The target is a short chain dehydrogenase-like proteobacteria domain-containing protein from Sphingomonadales, possibly a single domain of it.

Target sequence: MTILRVEGLPEGALDAAAAFHTIWLPRALAQLPPRSGEGDHAQHGGGESPSRESPPPAAAPPPPPRAGEDLVIVFPPATHEHRGWRLAAVQNLARVAAPLRVNGIAANDETAIARTLAFLQDAPGVTGQVLEVGPR

Starting nanobody (VHH), numbered sequentially along the chain: QVQLVESGGGLVQAGGSLRLSCAASGSIFNVLGWGWYRQAPGKQRELVAAILSSGKTYYADSVKGRFTISRDNAKNTVYLQMNSLKPGDTAVYYCNLVILLGGEPLLYWGQGTQVTVSS

All structures and binding effects here are computed predictions, with no experimental measurements behind them.

## Step 1: G33->F and K56->D

Swapping G33->F in CDR1 and K56->D in CDR2 makes predicted affinity much lower. In the starting design, G33 grazes the target's T22 and K56 grazes its P10; the variant cannot be placed reliably. A ring may not fit where glycine sat, or the reversed charge may be unwelcome. The starting design remains the current lead.

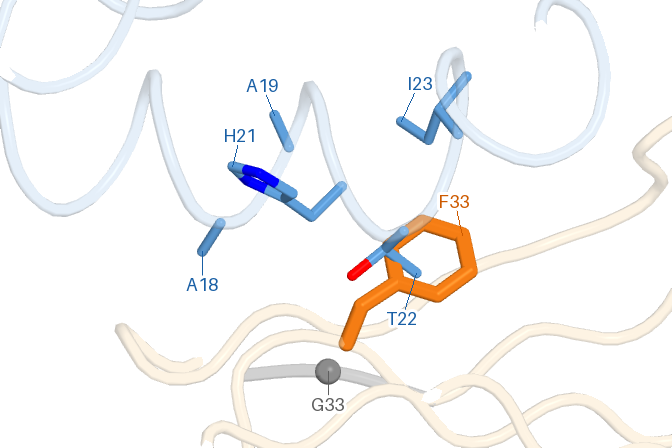
G33->F laid onto the earlier pose near target H21, T22 and I23, with the old side chain gray, the new one orange and target residues blue. These views use one predicted model apiece and draw its polar contacts as dashes; the text follows the consensus of the predictions, so the two can differ.

## Step 2: G35->R and L52->Q

Predicted affinity is far lower with G35->R in CDR1 and L52->Q in CDR2. G35 lies just within reach of target T22, and L52 rests against the helix residues A18 and A19. No dependable binding mode emerges afterward. Crowding by arginine and a polar amide facing the alanines are both plausible causes, and neither swap is kept.

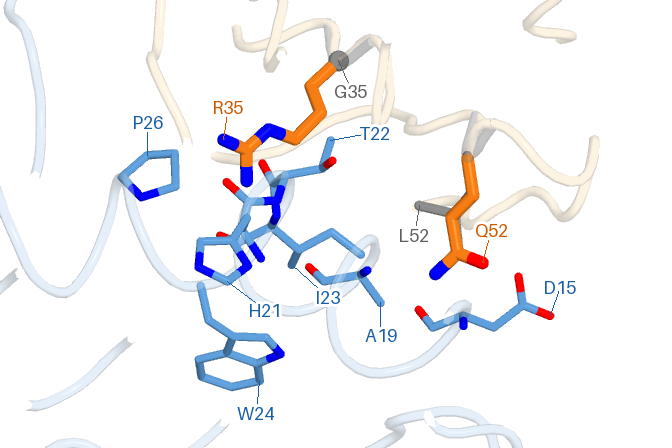
L52->Q and G35->R laid onto the earlier pose, near target A19, T22 and I23.

## Step 3: E104->D

The CDR3 swap E104->D leaves predicted affinity about the same. E104 forms a salt bridge with target R95, whereas the shorter aspartate only brushes G46 and N92 in a shifted pose. The bridge therefore seems to contribute little, or the shift makes up for its loss. The current lead keeps E104.

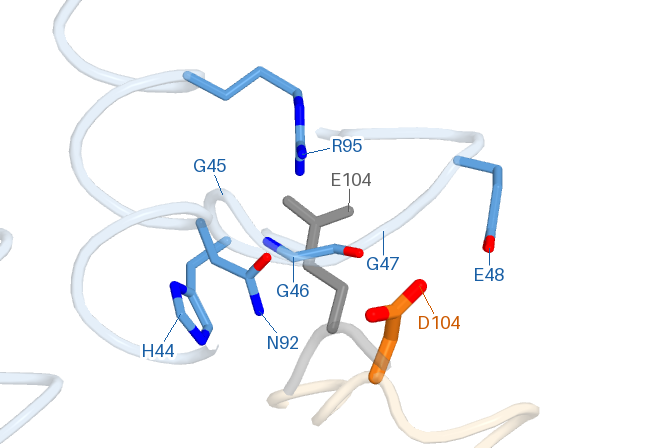
E104->D with target G46, N92 and R95.

## Step 4: Y58->T

With Y58->T in CDR2, predicted affinity is much lower. The tyrosine lies against the target's loop residue P10 and helix residue I23, and with threonine the complex becomes uncertain. A short, branched side chain probably cannot cover the nonpolar surface that the ring spans. Y58 stays.

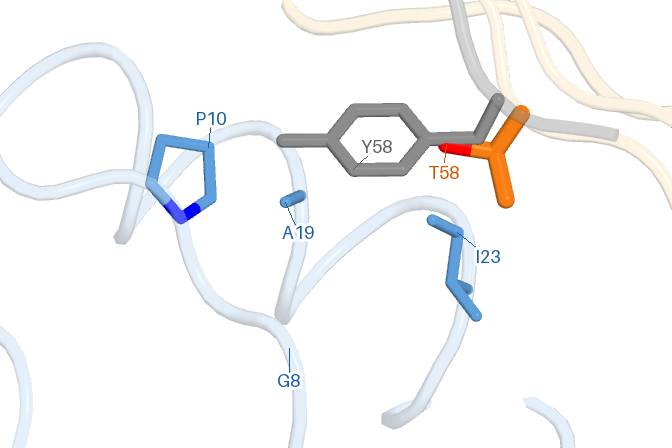
Y58->T with target P10, A19 and I23.

## Step 5: S54->D and E104->Q

Pairing S54->D in CDR2 with E104->Q in CDR3 gives far lower predicted affinity. S54 hydrogen-bonds to target D15 and E104 pairs with R95, but the variant has no trustworthy pose. Since step 3 tolerated losing the bridge, repulsion between the new aspartate and D15 is the likelier cause, though this is untested on its own. Both swaps are dropped.

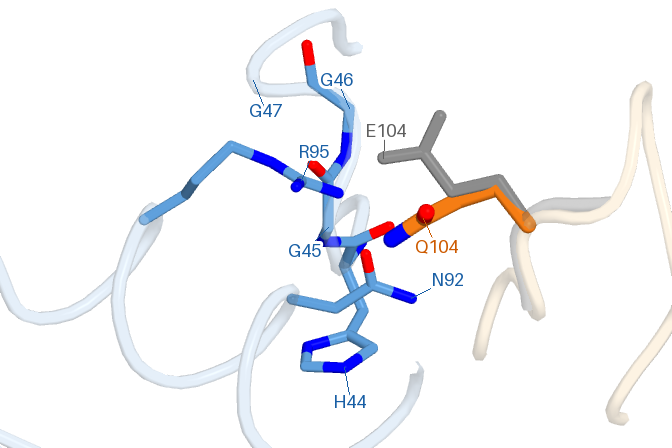
E104->Q laid onto the earlier pose, near target N92 and R95.

## Step 6: L52->R

On its own, L52->R in CDR2 sends predicted affinity sharply lower. Leucine's fit against target A18 and A19 gives way to an unresolved interface. Alanines offer a small, nonpolar surface, which likely suits a compact hydrocarbon better than a long, charged side chain. The current lead is unchanged.

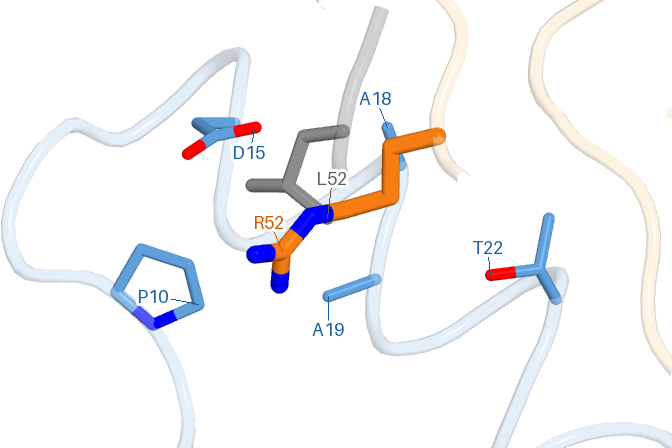
L52->R with target D15, A18 and A19.

## Step 7: L107->K and Y108->A

Two CDR3 swaps, L107->K and Y108->A, together leave predicted affinity much lower. L107 leans on target P26, while Y108 has no lasting contact with the target. The variant finds no convincing placement. Lysine may be a poor partner for the proline ring, or losing tyrosine may unsettle the nanobody's own loop. Neither carries forward.

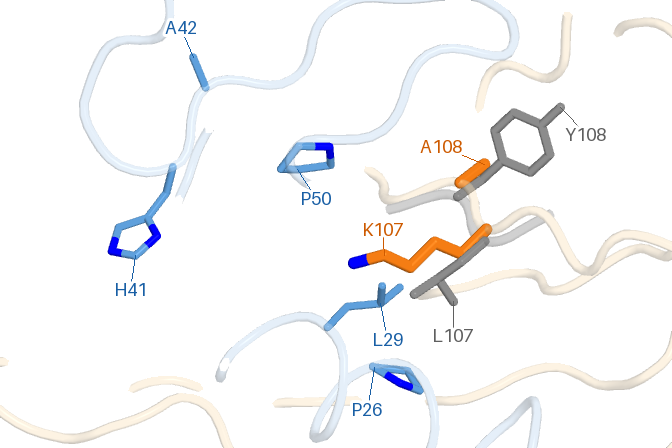
L107->K and Y108->A with target P26 and L29.

## Step 8: A50->W and S54->K

Predicted affinity comes out far lower for A50->W with S54->K, both in CDR2. A50 nestles against target I23 and S54 bonds to D15; after the swaps, the binding geometry is unclear. Lysine could in principle pair with D15, but may be too long, and tryptophan may overfill the space beside I23. The pair is set aside.

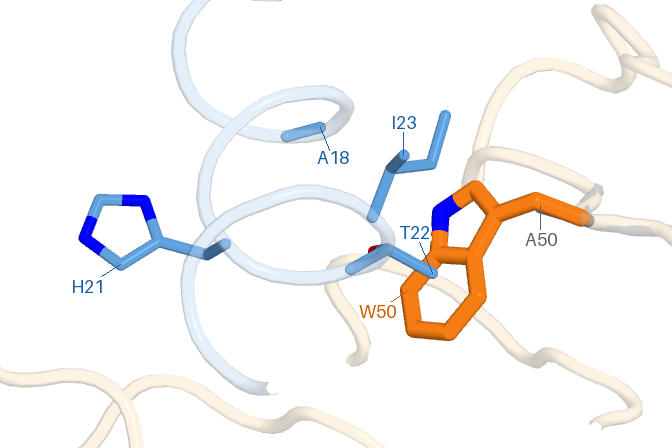
A50->W laid onto the earlier pose, near target T22 and I23.

## Step 9: K56->I

Predicted affinity is higher with K56->I in CDR2. Where lysine only skimmed target P10, isoleucine sits against both P10 and D15. The pose shifts, and the nanobody's Y58 gains contact with A19. A branched hydrocarbon plausibly fills the space between the target's loop and helix better than flexible, charged lysine. This variant becomes the current lead.

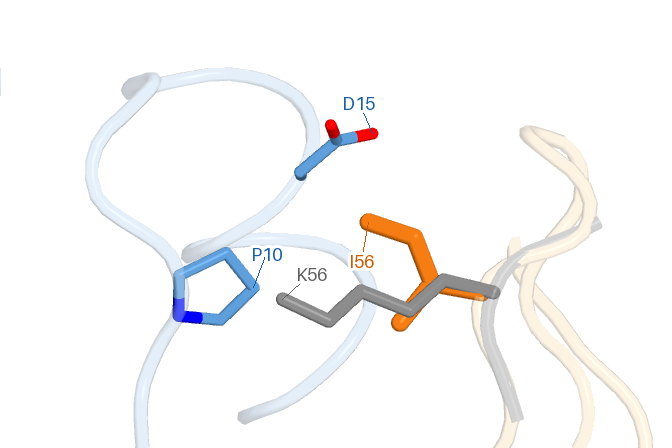
K56->I with target P10 and D15, the old binder laid onto the new pose.

## Step 10: G35->Q and P105->L

Combining G35->Q in CDR1 with P105->L in CDR3 makes predicted affinity far lower than the current lead's. G35 is at the edge of contact with target T22, and P105 presses on H21. The variant's position cannot be pinned down. As in step 2, a side chain at 35 may lack room, but removing proline could also loosen CDR3. Both swaps are discarded.

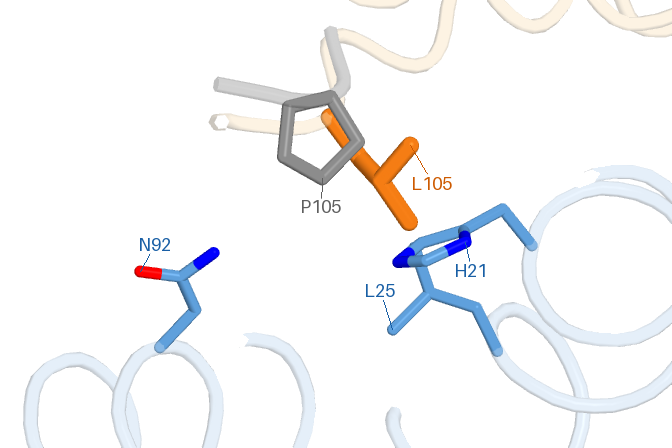
P105->L laid onto the earlier pose, near target H21, L25 and N92.

## Step 11: S54->F and I56->T

The CDR2 swaps S54->F and I56->T yield much lower predicted affinity. Serine's hydrogen bond to target D15 and isoleucine's contact with P10 and D15 are replaced by no reliable arrangement. Phenylalanine lacks the hydroxyl for that bond, and threonine offers less nonpolar surface, so either could be responsible. S54 and I56 stay.

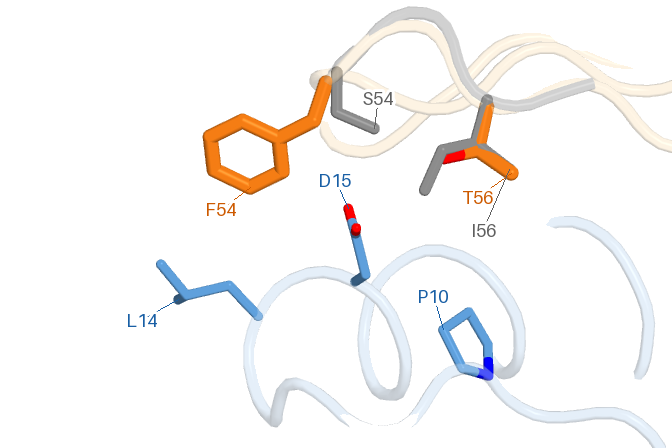
S54->F and I56->T with target P10, L14 and D15.

## Step 12: L52->E

Predicted affinity is much lower after L52->E in CDR2. Leucine covers target A18 and A19, while the glutamate variant has no well-defined pose. A carboxylate here would face nonpolar methyl groups, with the like-charged D15 nearby. Arginine fared similarly in step 6, suggesting that the site disfavors charge of either sign. The current lead retains L52.

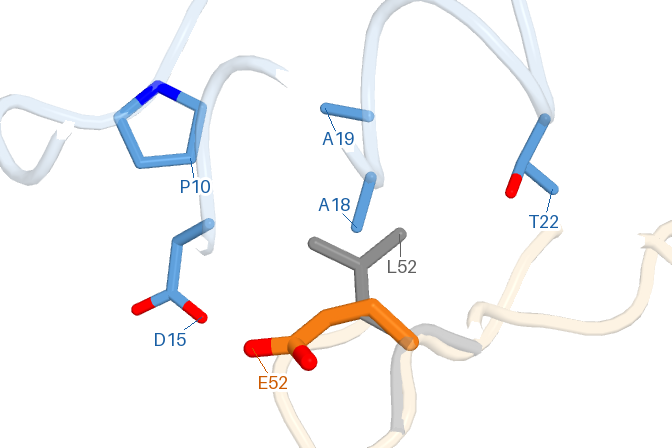
L52->E laid onto the earlier pose, near target D15, A18 and A19.

## Step 13: Y58->F and E104->L

Together, Y58->F in CDR2 and E104->L in CDR3 give higher predicted affinity. In the current lead, Y58 contacts target A19 and I23; F58 keeps both and also reaches P10. E104 by now only brushes N92, as does its leucine replacement. The pose shifts, bringing the nanobody's L52 against D15. A ring without the hydroxyl may settle better on this nonpolar patch, although shedding the charge at 104 could also help, so neither swap can claim the gain. Both enter the current lead.

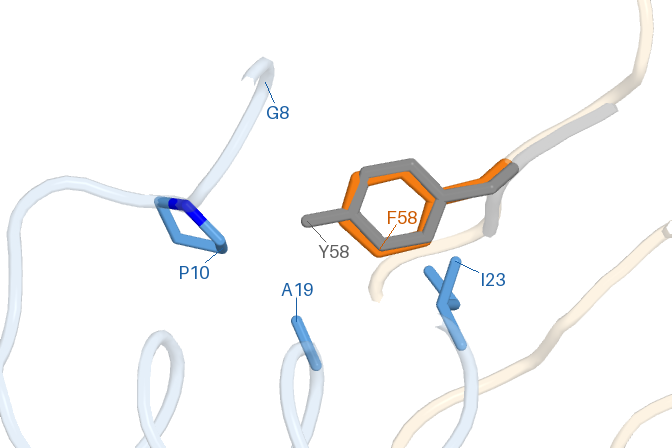
Y58->F with target P10, A19 and I23.

## Step 14: G33->L and L52->V

With G33->L in CDR1 and L52->V in CDR2, predicted affinity is far lower. G33 lightly touches target T22, and L52 spans D15, A18 and A19. No credible complex is obtained for the variant. Valine is nonpolar but may be too short, while leucine at 33 may crowd the helix, as phenylalanine may have in step 1. Neither is adopted.

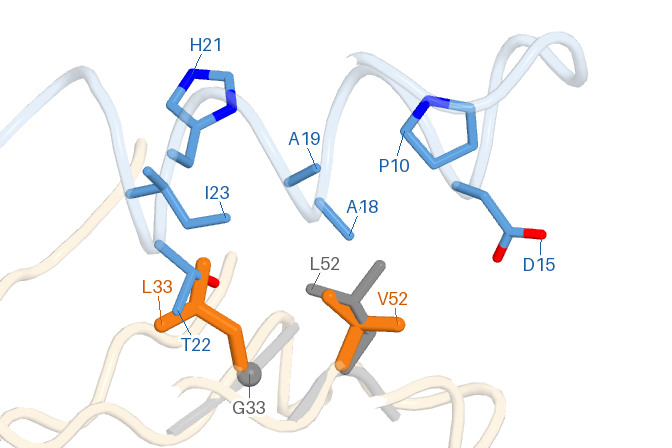
L52->V and G33->L laid onto the earlier pose, near target A18, A19 and T22.

## Step 15: V31->I

V31->I in CDR1 leaves predicted affinity essentially unchanged. Neither side chain makes a persistent target contact, so although the pose shifts, the added carbon appears to have nothing to engage. The current lead keeps V31.

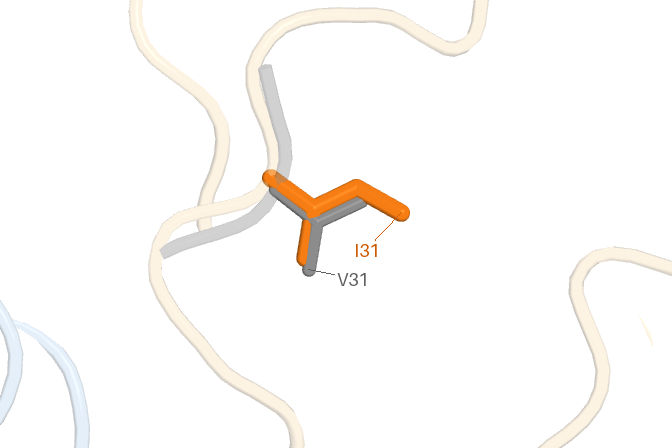
V31->I, with no target residue close enough to be drawn.

## What the predictions favor

The best design is the lead from step 13, carrying K56->I, Y58->F and E104->L. Its predicted affinity is much higher than the starting design's, and its interface is modelled with moderate confidence.

Final sequence: QVQLVESGGGLVQAGGSLRLSCAASGSIFNVLGWGWYRQAPGKQRELVAAILSSGITFYADSVKGRFTISRDNAKNTVYLQMNSLKPGDTAVYYCNLVILLGGLPLLYWGQGTQVTVSS

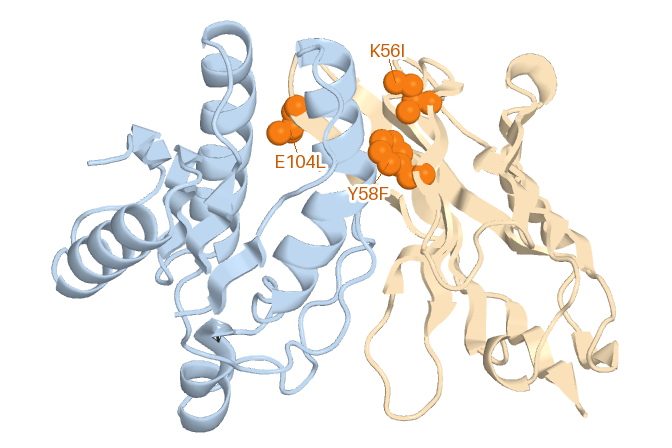
The whole final complex, with the target pale blue, the binder pale orange and side chains that differ from the start as orange spheres.

The predictions favor close, mostly nonpolar coverage of the target's helical stretch from D15 to P26 and the neighboring P10. In CDR2, that means leucine at 52 against D15, A18 and A19, isoleucine at 56 against P10 and D15, and an aromatic ring at 58 across P10, A19 and I23.

Elsewhere, the nanobody's L32, V98 and P105 meet target H21, L47 and A50 meet I23, and Y37, L107 and W109 meet P26. Hydrogen bonds link S54 to D15 and Y37 to the backbone of T22 and I23. Several of these positions were never varied, so their roles rest on the modelled structure. Position 104 appears not to need its salt bridge.

The clearest things to avoid are charge at 52 and a small polar side chain at 58. On weaker evidence from paired swaps, the predictions also favor keeping glycine at 33 and 35, alanine at 50, serine at 54, proline at 105 and leucine at 107.